Researcher: The target is a VapC family toxin from a type II toxin-antitoxin system in Burkholderiales: MNKKAAKTAGVLPASSVPASSTPALNVVDSCGWLEYLAGGKNASFFEAALLDTAHLIVPSLCIYEVGKHMIRHSGMAAAEEVLQFMRQGRIVALTDEQLLQAAQTSHAHQLAMADAIIWQTAQILHARLLTQDAGLKDMPAVQYTVKT

The starting design is a 70-residue minibinder: MSEEDKREIAILKKKIEESKREIERAKKTLAEMIALGEEDSPIGKEAKFLIGFNTLAVHSYENQIEQLEQ

A model of the two together, with the target as the first chain:
């Protein structure tokens, strides 16, 4: 028996709801990865998306940006550990045509190269993009938190 | 489960315990820095990083064990 079976005329009927939504896919941009790793004030905003690796999309550019930071800060072995975690999600590299689309996005919306590529990756996979970069806050499918 | 899988799981479990010890040491260091008003010092920042990095590592190792046990 469905506890919420009543029709939404004041309540959604069970048959109109339970074909279940596909769980949302998430992209965390490079600044969100680094915020989480640094234990920053916004780390909790990114945590659920990062730890839900079954729905985590990792743009390949995030490997470069996060990896560069990790190599400088803690060395190659630490960067390799982060990459091993990223591999538990889905690593996505854009095709040449998709990169050109990202360049058009960058031009049209005044986005830095990295932001455009990361946002374009999220769009192609119908994922949400989590960020604290104000330049992305008005783009479609973006969940934004104010950097503090 | 293969003998190779059992050895890998044992290695991963040791890595989890090492990472958990690092988290506890870093938490102690961070608490000391907070008490001194030095949370944002290089030592305090490094402690925060060690907590975050090793927490991610523990989740990574746990996921790898889960995959091997399937």
């Amino acid at each position: 028996m469905n506890k919420k079976a009543a029709k939404t005329a004041g309540v959604l009927p069970a048959s109109s709801v339970p074909a279940s939504s596909t769980p949302a896919l998430n992209v965390v941009d490079s600044c969100g990865w680094l915020e989480y790793l640094a234990g920053g004030k916004n780390a909790s905003f990114f945590e659920a998306a990062l730890l839900d690796t079954a729905h985590l999309i990792v743009p390949s550019l995030c490997i470069y940006e996060v990896g560069k930071h990790m190599i400088r800060h803690s060395g190659m072995a630490a960067a390799e550990e982060v990459l091993q975690f990223m591999r538990q999600g889905r690593i996505v590299a854009l095709t040449d045509e998709q990169l050109l689309q990202a360049a058009q996005t960058s031009h049209a919306h005044q986005l830095a190269m990295a932001d455009a590529i990361i946002w374009q990756t999220a769009q192609i996979l119908h994922a949400r993009l989590l960020t604290q970069d104000a330049g992305l806050k008005d783009m479609p499918a973006v969940q934004y938190t104010v950097k503090t | 489960m293969s003998e190779e899988d059992k050895r890998e799981i044992a290695i991963l479990k040791k890595k989890i315990e090492e990472s958990k010890r690092e988290i506890e040491r870093a938490k102690k260091t961070l608490a000391e820095m907070i008490a001194l008003g030095e949370e944002d010092s290089p030592i305090g920042k490094e402690a925060k990083f060690l907590i975050g990095f090793n927490t991610l590592a523990v989740h990574s190792y746990e996921n790898q064990i889960e995959q091997l046990e399937q």

Where do they meet?

Modeller: The binder's second helix lies across a mostly helical site. Target Y36, L37, L51, M70, A78, V82 and F85 offer hydrophobic surface, while H73, S74, E81, Q84 and Q88 offer polar groups. Every structure and binding effect described here is computed, not measured.

Researcher: Each change is to the binder, and each variant is compared with the running best. Take E46L/F53K. E46 hydrogen-bonds to target H73, and F53 rests against target M70, A78, E81 and V82.

Modeller: Predicted binding is much weaker, and the complex cannot be modelled reliably. Lysine probably suits that largely nonpolar patch poorly, though leucine also gives up a hydrogen bond.

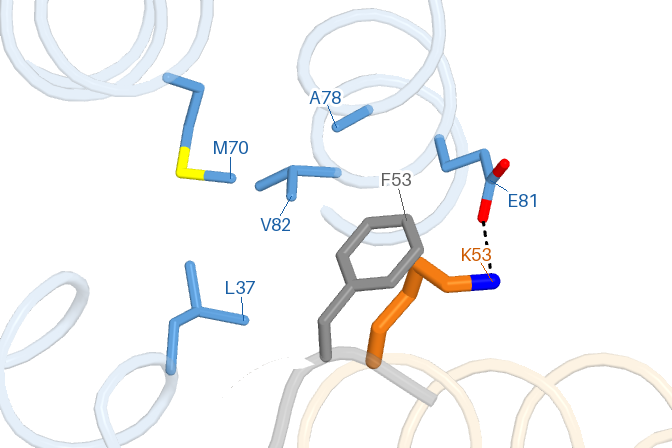
F53K beside target L37, M70, A78, E81 and V82, with the old side chain gray, the new one orange and target residues blue. Dashes in these pictures mark polar contacts in a single prediction; the description keeps to bonds found in a majority of the models.

Researcher: What about K48L/F49Y? K48 only grazes target L37, A38 and G39, while F49 contacts target M70, H73 and S74.

Modeller: A large predicted loss. L48 reaches target G39, and Y49 keeps target M70 and hydrogen-bonds to S74. Binder H59 gains contacts, while binder S60 loses a hydrogen bond to target Q88. These shifts don't clearly explain so large a drop.

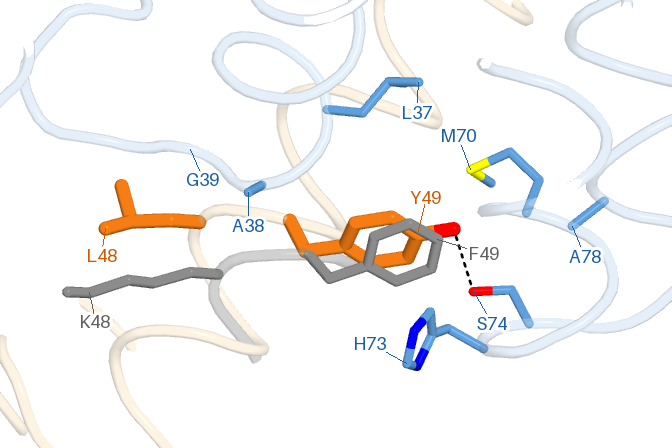
F49Y and K48L with target G39, M70, H73 and S74.

Researcher: F49L/Q64L replaces that same ring, along with a glutamine lying against target Q84.

Modeller: It is far inferior by the score, with no trustworthy placement. Leucine may cover less of the surface around target M70 than phenylalanine, but Q64L could contribute too.

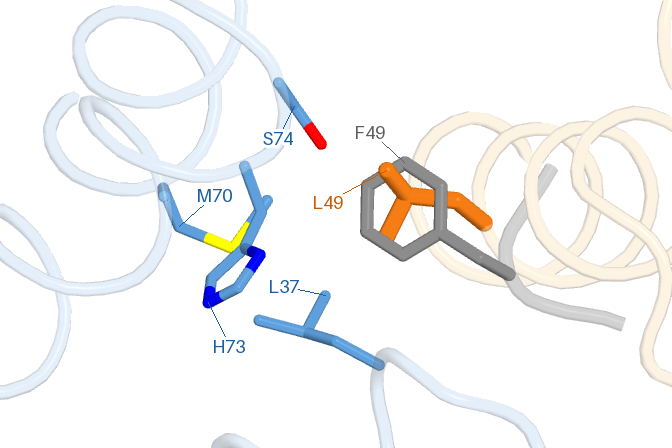
F49L near target L37, M70, H73 and S74.

Researcher: And F53N/L56I? F53 covers the patch around target V82, and L56 touches target Y36, L37 and F85.

Modeller: The pair is predicted to diminish binding sharply, and the docking becomes uncertain. Asparagine gives up a broad hydrophobic face, while isoleucine branches closer to the backbone than leucine. Either could spoil the fit.

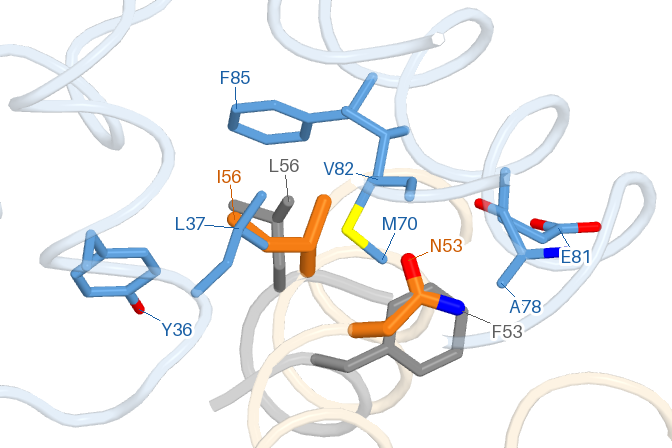
F53N and L56I among target Y36, L37, M70, V82 and F85.

Researcher: E46R/F53W changes the partner of target H73 and enlarges the ring beside target M70 and V82.

Modeller: Predicted binding is far weaker, without a dependable pose. Tryptophan may be too bulky for this patch, although the charge reversal at 46 clouds that reading.

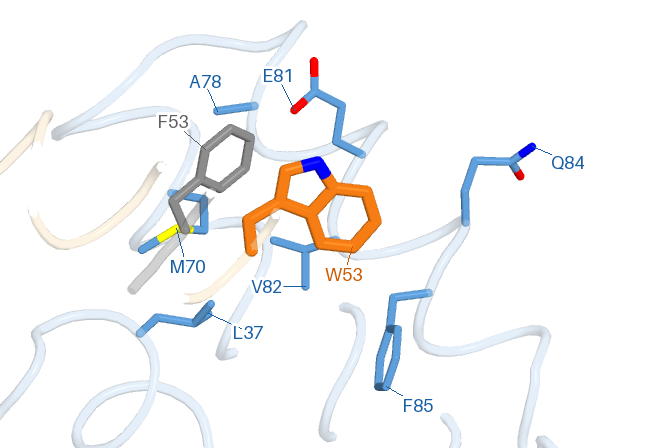
F53W with target M70, A78, E81, V82 and F85.

Researcher: How does E46H/Q64N fare, altering the residues that meet target H73 and Q84?

Modeller: It brings a large predicted loss. H46 finds no lasting partner, and N64 hydrogen-bonds to target Q88 instead. Binder F49, F53 and Y61 lose packing against target H73, M70 and E81, respectively, which suggests a looser fit along the helix.

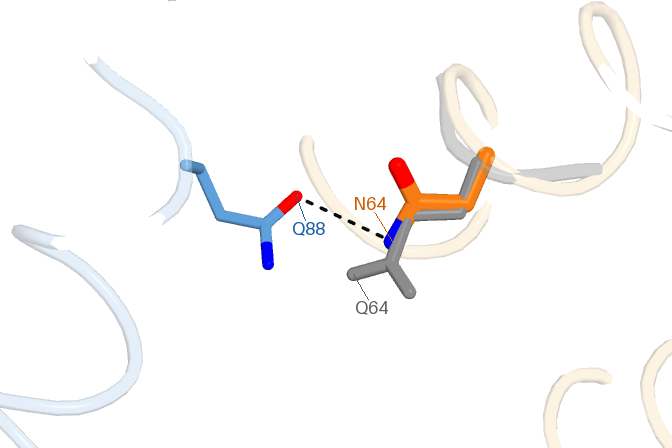
Q64N near target Q88, with the old binder laid onto the new pose.

Researcher: Consider K48L/S60Y. K48 skims the target near G39, while S60 touches target F85 and hydrogen-bonds to Q88.

Modeller: This is far inferior by the score, and the binder's position is unclear. Tyrosine may crowd a spot that serine fits, but K48L is not ruled out.

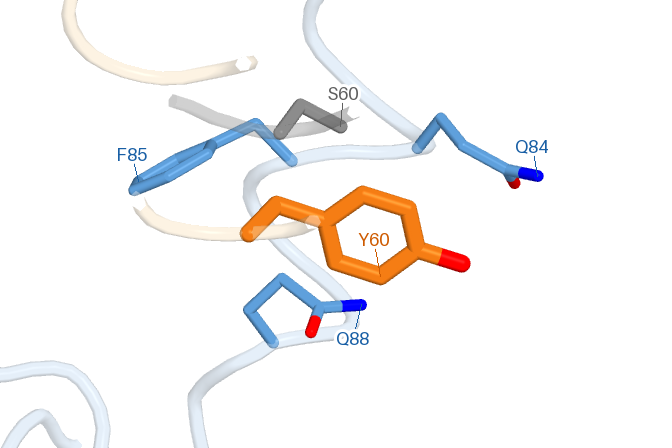
S60Y beside target Q84, F85 and Q88.

Researcher: What of K48R/Q64N, again replacing the light contact near target G39 and the contact with target Q84?

Modeller: Predicted binding is weaker. R48 meets target G39 and N64 hydrogen-bonds to target Q88, but binder E46 and S60 lose hydrogen bonds to target H73 and Q88. Shortening residue 64 may trade useful contact with Q84 for a bond that adds little.

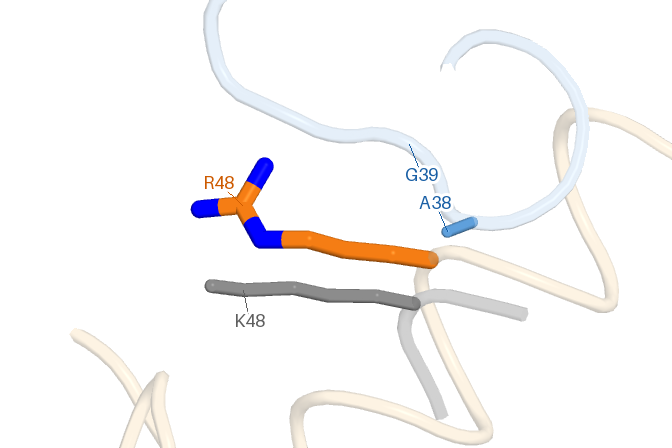
K48R near target A38 and G39.

Researcher: In N63L/Q67R, N63 touches and hydrogen-bonds to target Q88, while Q67 has no consistent partner.

Modeller: This variant is predicted to boost binding and becomes the running best. L63 lies against target T53 and Q88, and R67 touches and hydrogen-bonds to Q88. Binder H59 adds contact with target F85 and a hydrogen bond to the backbone of target L51, although binder E46 and S60 each lose a hydrogen bond. Plausibly, leucine adds buried surface while the long arginine takes over the polar role, but their shares cannot be separated.

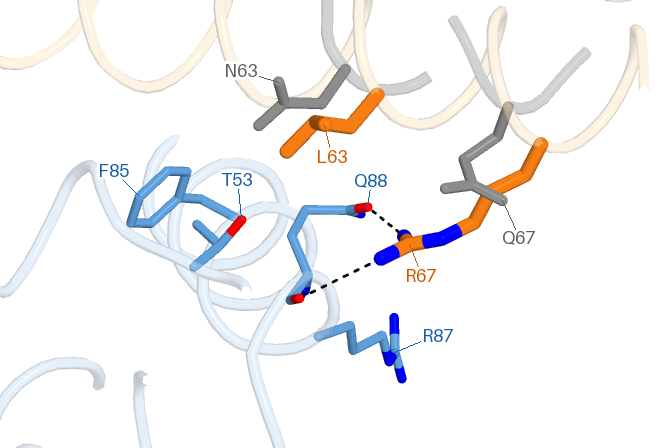
N63L and Q67R with target T53, F85, R87 and Q88.

Researcher: With those carried forward, take Q64M. Q64 now both touches and hydrogen-bonds to target Q84.

Modeller: A predicted gain, so M64 joins the running best. It still lies against target Q84, without the hydrogen bond, while binder F49, L56 and H59 each shed some contact. Methionine's long, flexible chain may cover the nonpolar part of Q84 at less cost in shedding water than an amide.

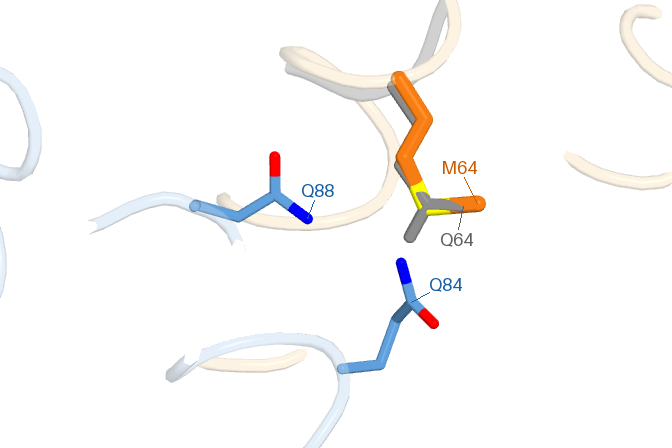
Q64M beside target Q84 and Q88.

Researcher: And L56R/H59Q? L56 sits against target Y36 and F85. H59 also touches F85 and hydrogen-bonds to the backbone of target L51.

Modeller: Predicted binding is much weaker, and no reliable arrangement emerges. Arginine would put a charge among aromatic and aliphatic side chains, while glutamine removes the histidine ring.

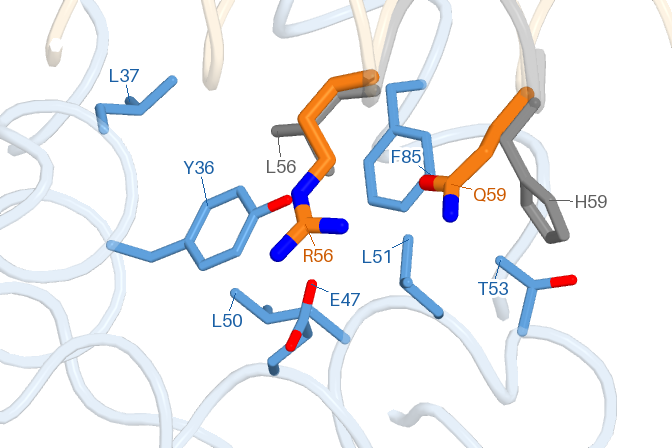
L56R and H59Q near target Y36, L51 and F85, with the variant laid onto the earlier design's pose.

Researcher: G52I/H59T replaces that histidine too, plus a glycine that just brushes target Y36 and L37.

Modeller: The predicted loss is large, with the binding mode unresolved. Threonine is probably too short to reach the target L51 backbone, and branched isoleucine may fit awkwardly beside target Y36.

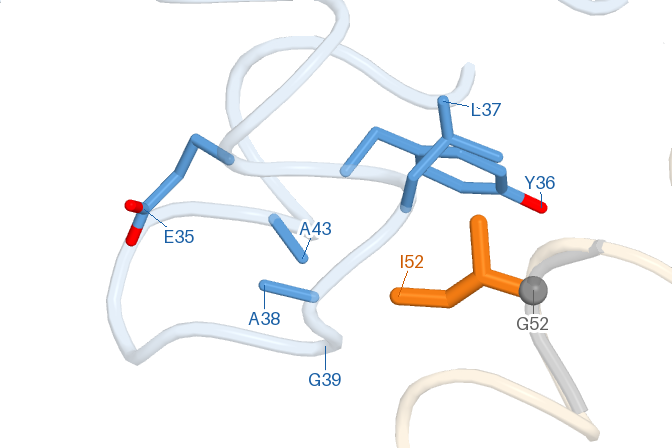
G52I near target Y36, L37 and A38, with the variant laid onto the earlier design's pose.

Researcher: What happens with S60E/R67P? In the running best, both residues hydrogen-bond to target Q88, and S60 touches target F85.

Modeller: It is far inferior by the score and lacks a credible pose. Glutamate brings bulk and charge beside F85, while proline cannot donate a hydrogen bond and tends to disrupt helices. Either might be responsible.

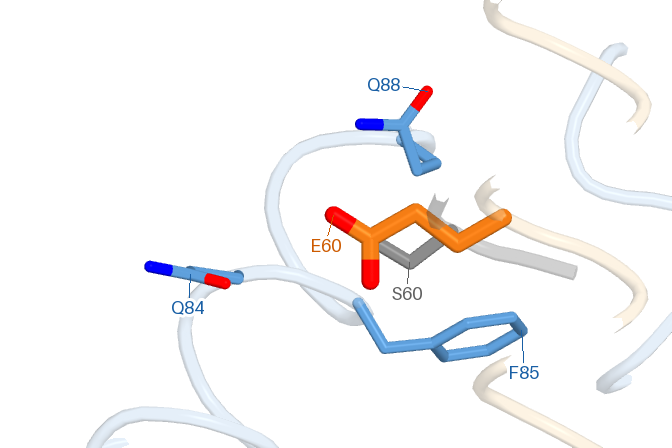
S60E with target Q84, F85 and Q88.

Researcher: For F49V/L63H, F49 currently contacts target L37 and M70, and L63 contacts target T53 and Q88.

Modeller: These changes are predicted to diminish binding greatly, leaving the placement in doubt. Valine probably cannot span the ring's contacts, and histidine makes position 63 more polar.

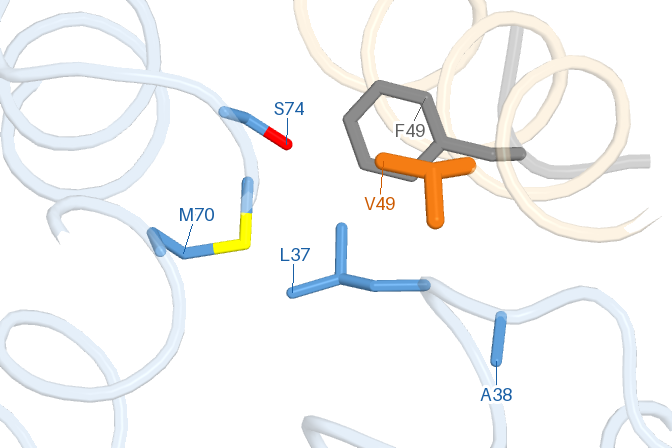
F49V near target L37, A38, M70 and S74.

Researcher: Take G52N/S60A. G52 hardly reaches target Y36 and L37, while S60 meets target F85 and hydrogen-bonds to Q88.

Modeller: Predicted binding is stronger, and both changes enter the running best. N52 rests against target Y36 and hydrogen-bonds to its backbone. A60 nestles against target F85 and Q88, while binder F53 and H59 pick up target L37 and L51, respectively. Asparagine may add an anchor as alanine keeps a snug, helix-friendly fit, but neither can be credited alone.

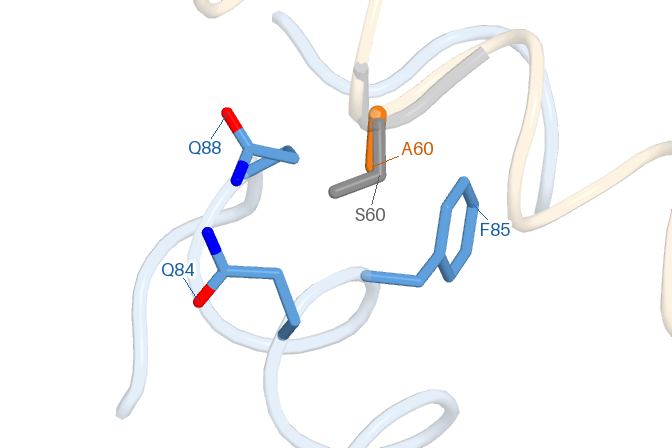
S60A beside target Q84, F85 and Q88.

Researcher: What does N52D do, replacing the amide that bonds to the target Y36 backbone?

Modeller: It gives a large predicted loss and no convincing complex. Aspartate has nearly the same shape but is negatively charged and cannot donate a side-chain hydrogen bond. The likely inference is that asparagine donates to the Y36 carbonyl, which would repel a carboxylate.

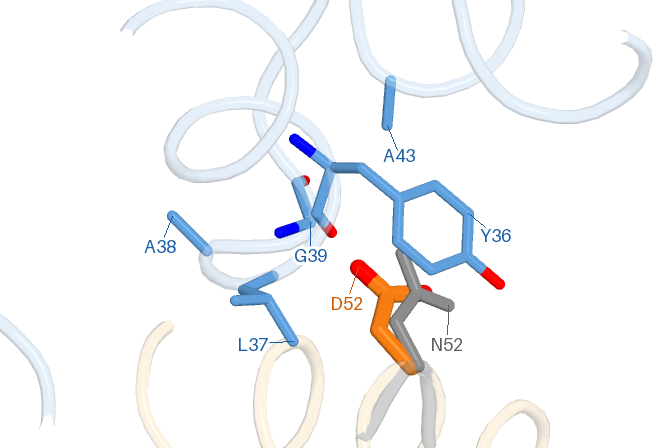
N52D near target Y36, L37 and G39, with the variant laid onto the earlier design's pose.

Researcher: And E46T/Y61N? E46 now only grazes target H73, while Y61 hydrogen-bonds to target E81.

Modeller: Predicted binding is far weaker. Neither new residue holds a lasting target contact. Asparagine probably falls short of E81, which tyrosine's hydroxyl reaches, though E46T may also matter.

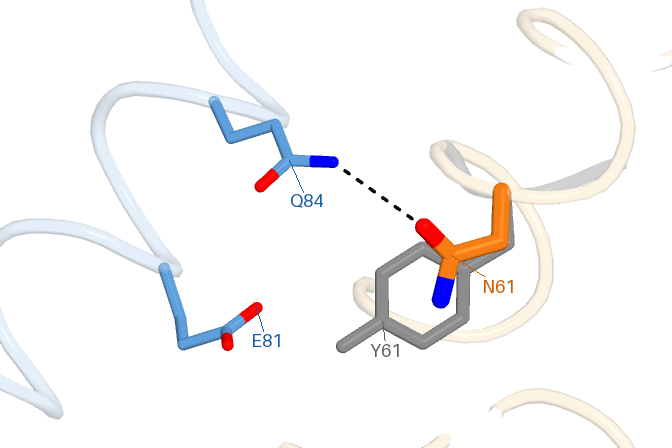
Y61N with target E81 and Q84.

Researcher: How does L56R do alone, replacing the leucine against target Y36 and F85?

Modeller: It is far inferior by the score, with no well-defined pose. Arginine here is thus enough for a large predicted loss without H59Q, probably because a bulky charged group is costly to bury in this hydrophobic patch.

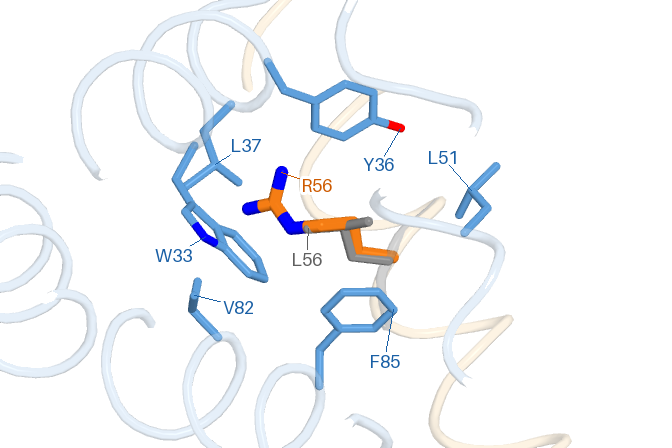
L56R among target W33, Y36, L37 and F85, with the variant laid onto the earlier design's pose.

Researcher: What about A60Y, where alanine touches target F85 and Q88?

Modeller: It is predicted to diminish binding. Y60 touches target Q84 and Q88 and hydrogen-bonds to Q84, but the F85 contact goes, and binder M64 loses Q84. The ring seems to displace useful packing, consistent with the earlier predicted losses when larger residues occupied position 60.

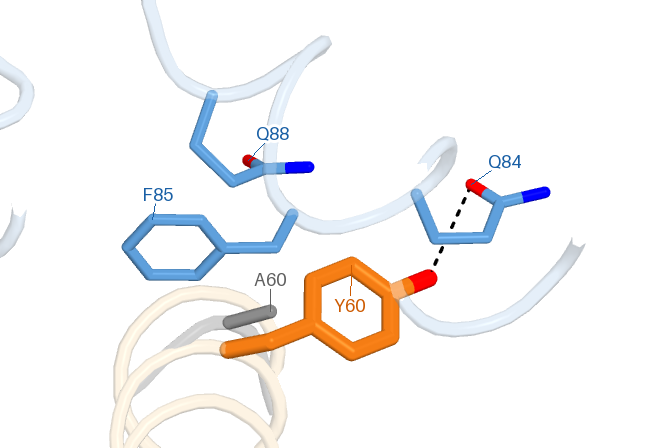
A60Y beside target Q84, F85 and Q88.

Researcher: Which design is best overall?

Modeller: The one carrying G52N/S60A/N63L/Q64M/Q67R. Its interface is modelled with confidence, and its predicted binding is far stronger than the starting design's.

Its sequence is: MSEEDKREIAILKKKIEESKREIERAKKTLAEMIALGEEDSPIGKEAKFLINFNTLAVHAYELMIERLEQ

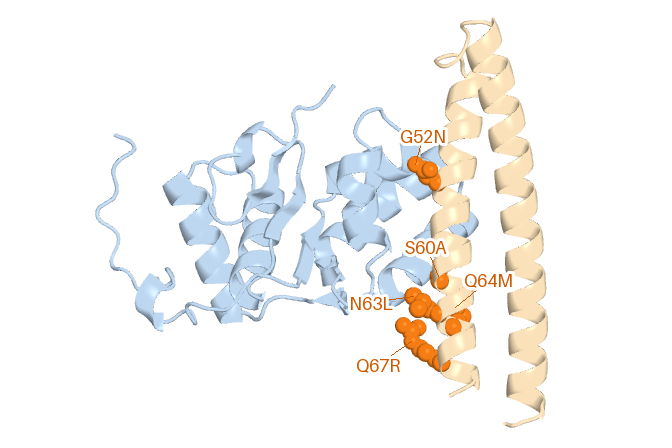
The whole final complex, with the target pale blue, the binder pale orange and side chains that differ from the start as orange spheres.

Researcher: What does this target want from a binder?

Modeller: The predictions favor a helix with a hydrophobic centre: binder F49 against target M70 and H73, F53 against target L37, M70, A78, E81 and V82, and L56 against target Y36 and F85. Position 60 does best small, as alanine beside target F85 and Q88. Further along, they favor leucine at 63 against target T53 and Q88, and methionine at 64 against target Q84.

Around that centre, they favor hydrogen-bond donors with the right reach: binder N52 and H59 to the backbone of target Y36 and L51, respectively, Y61 to target E81, and R67 to target Q88.

The clearest things to avoid, each shown by a single change, are aspartate at 52, arginine at 56 and tyrosine at 60. Replacing F49, F53, H59 or Y61 also looks unfavorable, though that evidence comes only from paired changes. An added hydrogen bond does not guarantee a predicted gain, especially when it displaces existing packing.